The starting design was a helical minibinder of 68 residues, and the predictions could not settle on how it sat against its target, a Dabb family protein from a Dadabacteria bacterium. All structures and changes in binding described here were computed, and none was checked by experiment.

Target sequence: MIKRMVMWKLKDLHEGMSKDELIAKFEQELEGLKSAVPEIKTMELGKSFSELPVTYDVALYSEFDSKEDYEVFLKHPKHLEVGKFIRQIRTDVALVEYET

Starting design: MRERVVRYLVEKRYEELVEWVGEQFERMNKEQGIDFHIMVVQLFYHYKAPMEFLDRIDDIFFKRFINQ

Predicted starting complex, target first:
């Protein structure tokens, strides 16, 4: 099983949208992605409630049954669109991908 | 192609990279374009290159292969 954990720090403002509005839009984009790509076994977005200075703003956990399913996800136009969006609004990213 | 992208990134020749990547997209079908774009994105992350140049590559890629 392929598992992926990503966390982002986001801009305070982007194209007139506040951070909370950006998170809401990102959530909508991810819902569309999960619907479009049945190979995504699990996808969970979490908004941080922590006020610790080390914290990130959002985290995404996802699971795929195989490397083949993960490649379908990676190449999917919807994933590419979501990737472009998050790259425009983030200020930092951390990622781990692992197999169990 | 990968080595050419790496060379541009190591040498920090980002404007030339954007132009050259755009030229390669013009010679590719959609499947080739997607594969090449994924590689470019991964290399931008690896070398921590400025995202403003990746944004421009994204715009070219999406116009060519996605937003038709």
């Amino acid at each position: 099983m392929i598992k992926r954990m990503v966390m982002w720090k986001l801009k305070d403002l982007h194209e007139g949208m506040s951070k909370d509005e950006l998170i809401a839009k990102f959530e909508q984009e991810l819902e569309g992605l999960k619907s479009a790509v049945p190979e995504i076994k699990t996808m969970e977005l979490g908004k941080s409630f922590s006020e610790l200075p080390v914290t990130y703003d959002v985290a995404l956990y996802s699971e795929f049954d195989s490397k083949e399913d993960y490649e379908v996800f990676l190449k999917h136009p919807k994933h590419l669109e979501v990737g472009k969006f998050i790259r425009q609004i983030r200020t930092d990213v951390a990622l781990v991908e692992y197999e169990t | 192609m990968r080595e050419r992208v790496v060379r541009y990134l190591v040498e920090k020749r980002y404007e030339e990279l954007v132009e050259w990547v755009g030229e390669q997209f013009e010679r590719m079908n959609k499947e080739q374009g997607i594969d090449f774009h994924i590689m470019v994105v991964q290399l931008f992350y690896h070398y921590k290159a400025p995202m403003e140049f990746l944004d421009r590559i994204d715009d070219i890629f999406f116009k060519r292969f996605i937003n038709q």

Each round applied one or more mutations to the template, meaning the best design so far, and ranked the variant against it. Mutations always refer to the binder.

Round 1 tried I34E, in helix 3, and the variant ranked worse. A branched hydrocarbon side chain gave way to a carboxylate, which is costly to shield from water unless it finds a polar partner. The position may prefer a nonpolar residue, but neither design had a reliable placement on the target, so no particular contact can be blamed.

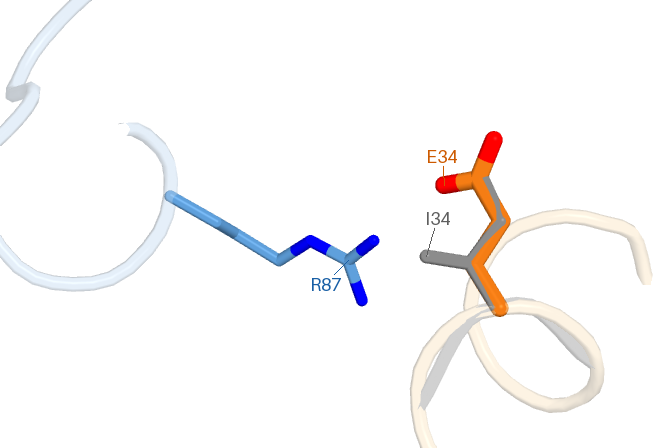
I34E with target Arg87, the old binder laid onto the new pose, showing the old side chain in gray, the new one in orange and the target residue in blue. Dashes in these pictures mark polar contacts in a single prediction; the description keeps to bonds found in a majority of the models.

Round 2 paired D35N in helix 3 with D58P in helix 4, a combination predicted to weaken binding. Both mutations removed a negative charge, and proline also lacks the backbone amide hydrogen that helps hold a helix together. Either effect could have mattered, but the pose remained uncertain and the two mutations cannot be separated.

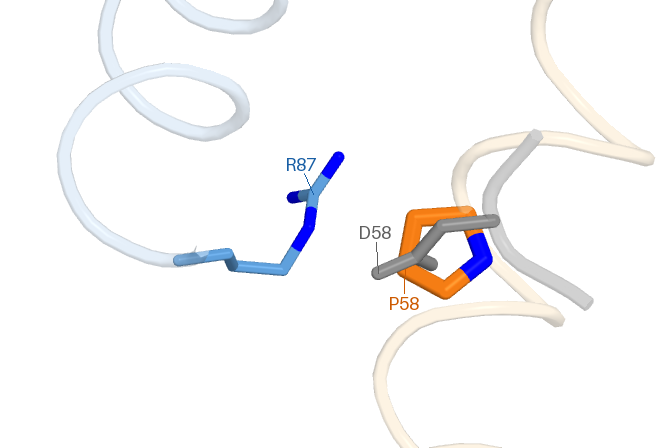
D58P and target Arg87, with the old binder superimposed on the new pose.

In round 3, R27K in helix 2 was predicted to be neutral. Arginine and lysine are both long and positively charged, so the chemistry changed little. The binder still had no settled position, and the starting design remained the template.

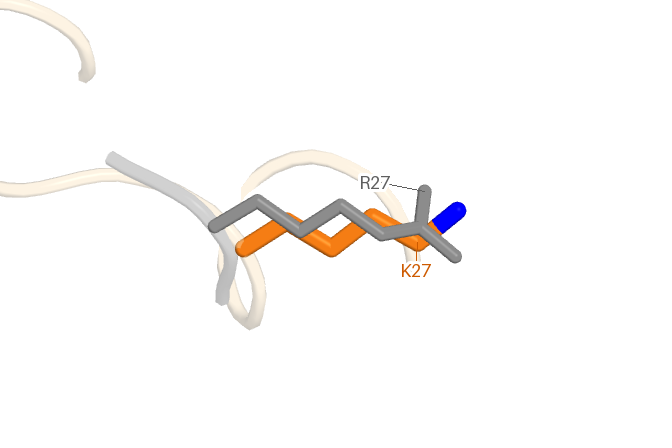
R27K, with no target residue near enough to draw.

Round 4 made F53H in helix 4 and ranked about the same as the template. The smaller, more polar histidine ring had no consistent contact with the target, which may be why the exchange mattered so little. It was not kept.

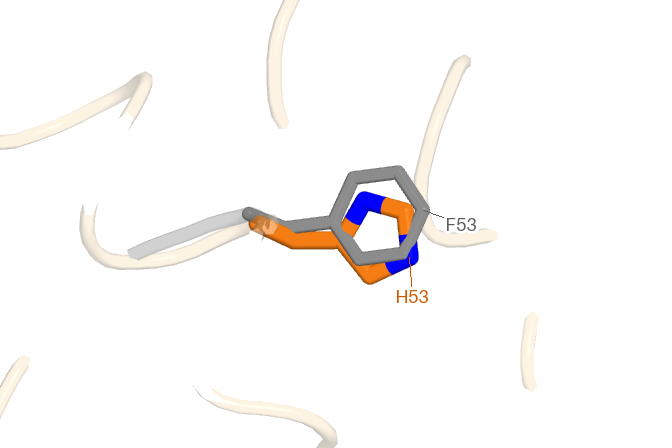
F53H, with no target residue within drawing distance.

Round 5 combined V41R in helix 3 with F62Q in helix 4, and the variant was predicted to bind worse. Two hydrophobic side chains were replaced at once, one by a long cation and the other by a polar amide. Loss of nonpolar surface is a plausible cause, though there were no dependable contacts before or after to support it.

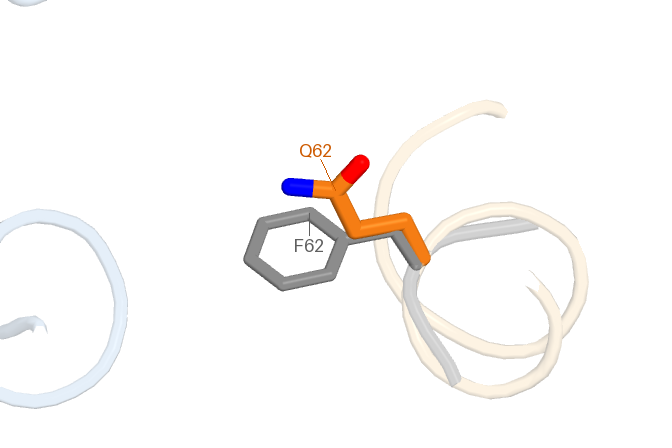
F62Q, with the old binder laid onto the new pose and no target residue close enough to show.

Round 6 introduced I38Y in helix 3 and I66F in helix 4, and the ranking was essentially unchanged. Both isoleucines became larger aromatic residues, yet the binder's placement stayed unresolved. Extra ring surface at this pair of positions apparently offered no net gain, and neither mutation was carried forward.

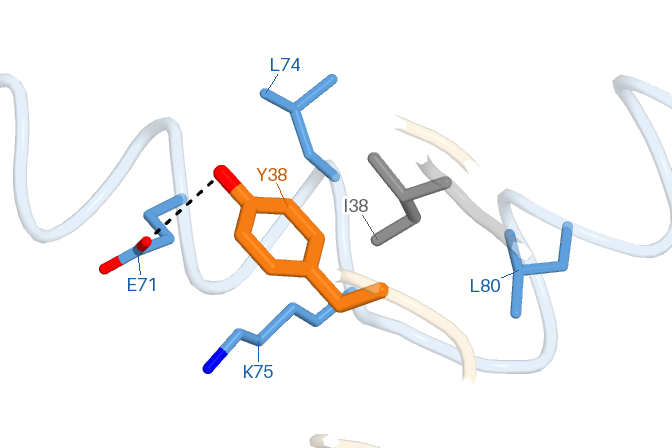
I38Y with target residues Glu71, Leu74, Lys75 and Leu80.

D55N, in helix 4, was the mutation in round 7, and it was predicted to leave binding about where it was. Asparagine keeps the size and shape of aspartate while dropping its charge. Removing that charge alone did not produce a well-defined complex, and the template stayed as it was.

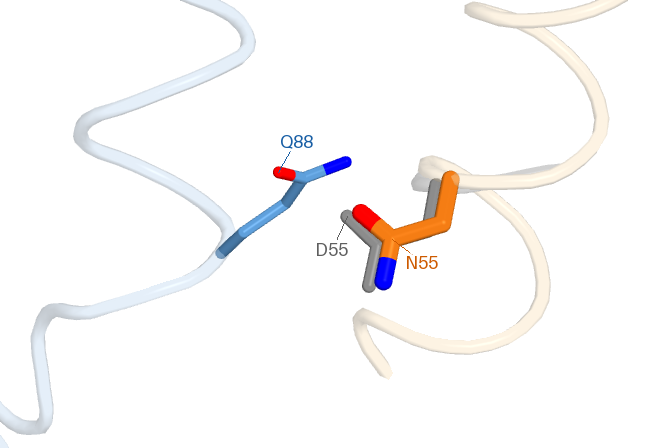
D55N alongside target Gln88.

Round 8 tested H37R in helix 3, which was predicted to be deleterious. A compact, mostly uncharged ring became a long, positively charged side chain. Added charge or reach might be unwelcome here, but with both poses uncertain, contacts do not explain the result.

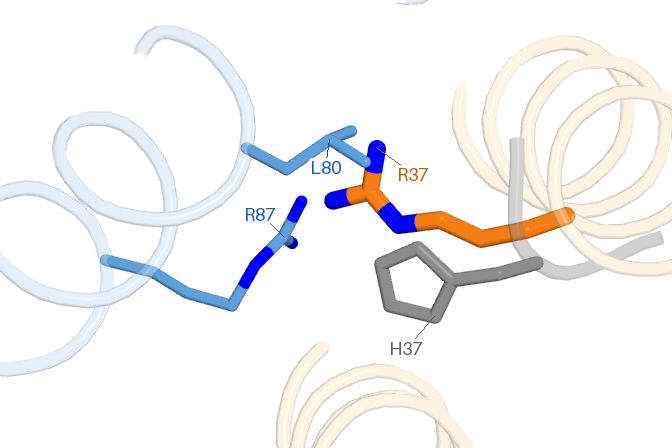
H37R with target Leu80 and Arg87.

Round 9 put D58P and F62D together in helix 4, and the pair ranked worse. Proline could have distorted the helix, while aspartate replaced a broad hydrophobic ring one turn further along. Both variants carrying Pro58 had now fared poorly, as had both with a polar residue at binder position 62. None isolated either change or gave a trustworthy pose.

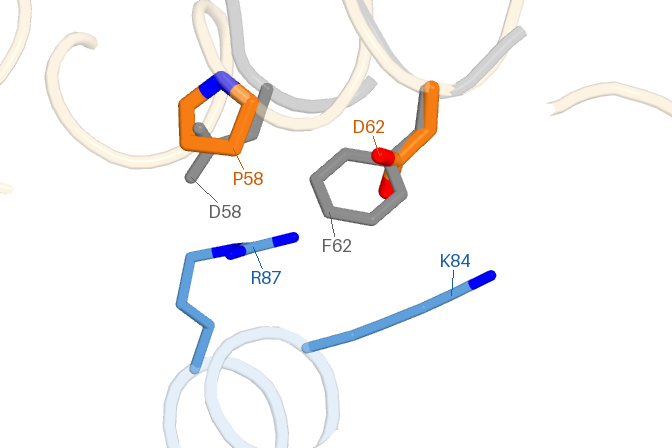
F62D and D58P with target Lys84 and Arg87, the old binder overlaid on the new pose.

In round 10, I66E in helix 4 was predicted to weaken binding. Phenylalanine had been tolerated here as part of round 6, so this position may accept a nonpolar side chain more readily than an acidic one. There were no reliable contacts to test that reading against, and the starting design was still the template.

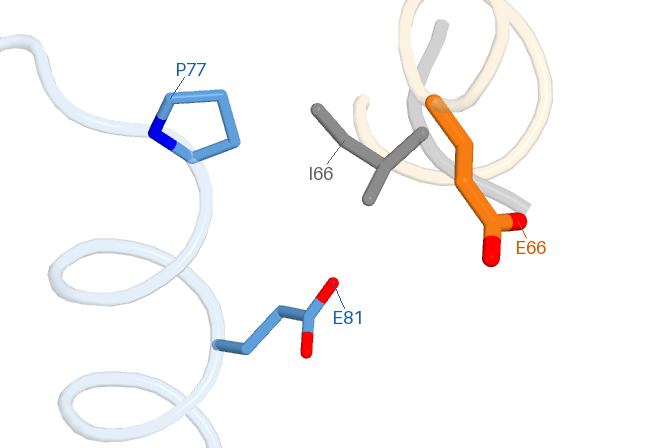
I66E with target Pro77 and Glu81.

Round 11 tried D55H in helix 4, and the variant ranked far better, becoming the new template. The binder now took up a defined position, with its His55 resting against Arg87 and Gln88 on a target helix. In this pose, binder Leu54 also lay against target Arg87, binder Phe62 met target Leu80, Glu81 and Lys84, and binder Asp35 formed a salt bridge with target Lys75.

The comparison with round 7 is useful. Asparagine had removed the same negative charge to no effect, so neutralization alone is an unlikely explanation. Histidine reaches further and offers a flat surface, which probably suited the long side chains of the target's arginine and glutamine.

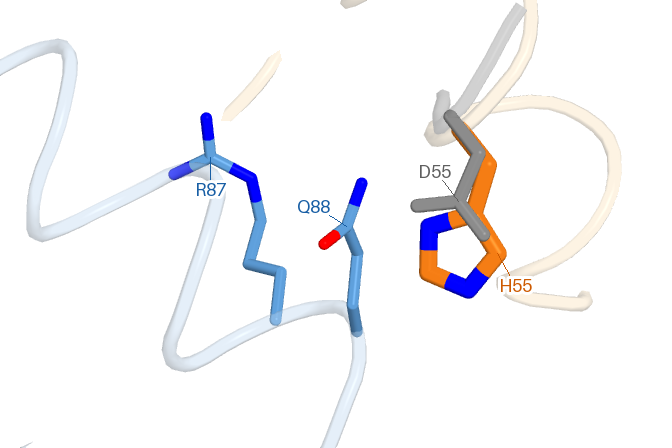
D55H with target Arg87 and Gln88.

Round 12 combined L54N and F62W, both in helix 4, and the modelled interface deteriorated sharply. In the template, these two binder residues lay along the target's helical surface, Leu54 against Arg87 and Phe62 against Leu80, Glu81 and Lys84. The variant no longer had a clear placement at all. Even charged residues have hydrocarbon stems that make good packing surfaces, and a short, polar asparagine may have matched these poorly. Tryptophan may also have been too bulky for the space that phenylalanine filled. Either mutation could account for the loss, and both were dropped.

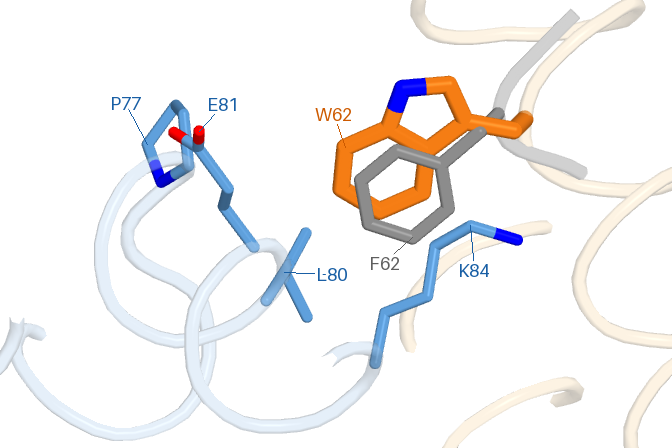
F62W with target Pro77, Leu80, Glu81 and Lys84.

In round 13, D35P in helix 3 was predicted to weaken binding greatly. The binder's aspartate had paired with target Lys75, and with proline in its place the pose became uncertain again. Proline cannot make that salt bridge and also restricts the backbone, so the cost may reflect the lost charge pair, a change in local shape, or both. The template kept Asp35.

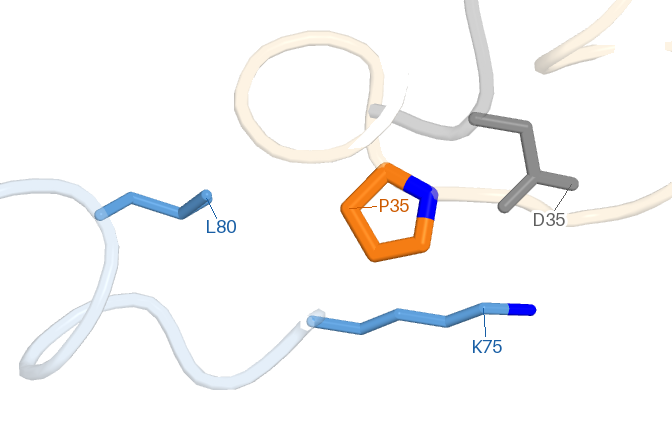
D35P with target Lys75 and Leu80, the variant laid onto the earlier design's pose.

Round 14 made L54M in helix 4, which was predicted to strengthen binding and joined D55H in the template. Leucine had packed against target Arg87, whereas methionine only grazed it. Next door, however, binder His55 gained a hydrogen bond to the backbone of that same arginine. The unbranched, flexible methionine may have let its neighbor settle into a better geometry, an example of how a mutation's benefit can appear at another residue.

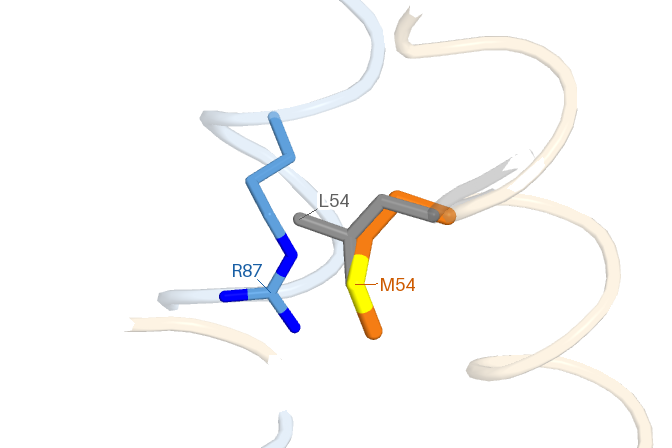
L54M beside target Arg87.

Round 15 brought Y45D in helix 3 together with H55Q in helix 4, and the modelled interface improved. Binder Tyr45 had made no lasting contact with the target, but Asp45 formed a salt bridge with Arg90 in a target loop. Binder Gln55 preserved the hydrogen bond to the backbone of target Arg87, consistent with glutamine and histidine placing a donor at a similar distance from the main chain.

Some packing was lost, both between binder position 55 and target Gln88 and between binder Ile38 and target Leu74. The new charge pair is an appealing explanation for the net gain, although neither mutation was tested alone. Both entered the template.

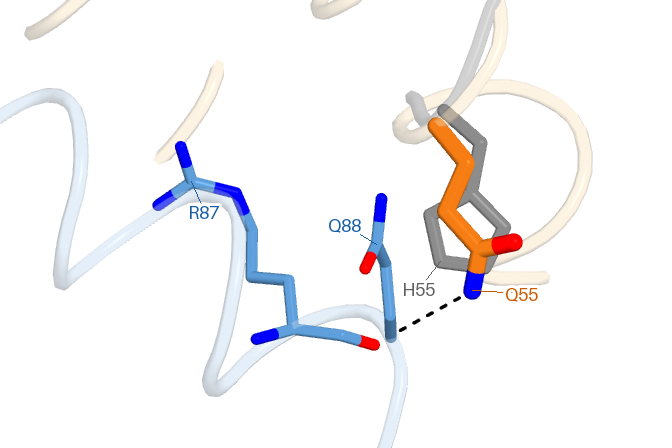
H55Q with target Arg87 and Gln88.

Round 16 tested V10R in helix 1, and it was predicted to be neutral. Neither valine nor arginine engaged the target in a sustained way, which probably explains why so large a chemical change had so little effect. Elsewhere, binder Gln55 picked up packing against target Gln88, but the ranking hardly moved and the mutation was not retained.

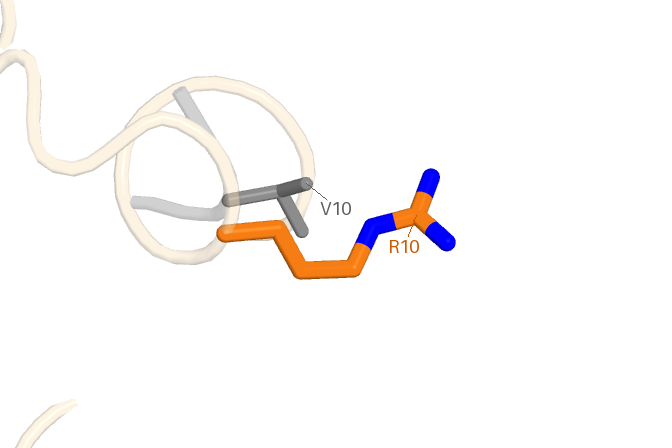
V10R, with no target residue close enough to appear.

The best design overall was the one from round 15. It differed from the start by Y45D, L54M and D55Q, ranked far better than the starting design, and had a confidently predicted interface.

Final design: MRERVVRYLVEKRYEELVEWVGEQFERMNKEQGIDFHIMVVQLFDHYKAPMEFMQRIDDIFFKRFINQ

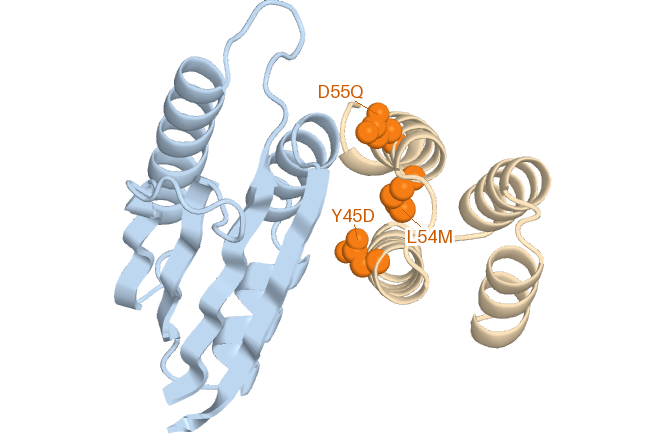
The whole final complex, with the target in pale blue, the binder in pale orange and the side chains that differ from the start as orange spheres.

For this target, the predictions favor a binder that combines a hydrophobic patch with well-placed acidic side chains, presented here by helices 3 and 4. The hydrophobic contacts center on target Leu80, which is met by binder Ile34, Phe61 and Phe62. Ile34 also rests against target Lys75, and Phe62 against target Glu81 and Lys84, while binder Val41 and Met51 supply nonpolar surface for target Arg87. The binder's aspartates answer the target's positive charges: Asp35 pairs with target Lys75, Asp59 with target Lys84, Asp58 with target Arg87 and Asp45 with target Arg90.

At binder position 55, the models prefer a side chain that can reach the backbone of target Arg87 and donate a hydrogen bond, as histidine and glutamine did, over the shorter aspartate or asparagine. Beside it, at position 54, they favor flexible methionine over leucine. The substitutions tried at binder positions 10, 27 and 53 made little difference.

The predictions argue against proline at binder position 35, glutamate at 34 or 66, and arginine at 37. They also suggest caution with proline at 58, arginine at 41, asparagine at 35 or 54, and replacing Phe62, though those changes were only seen in pairs. Most of these disfavored mutations remove either a hydrophobic side chain or an aspartate that the final modelled interface puts to use.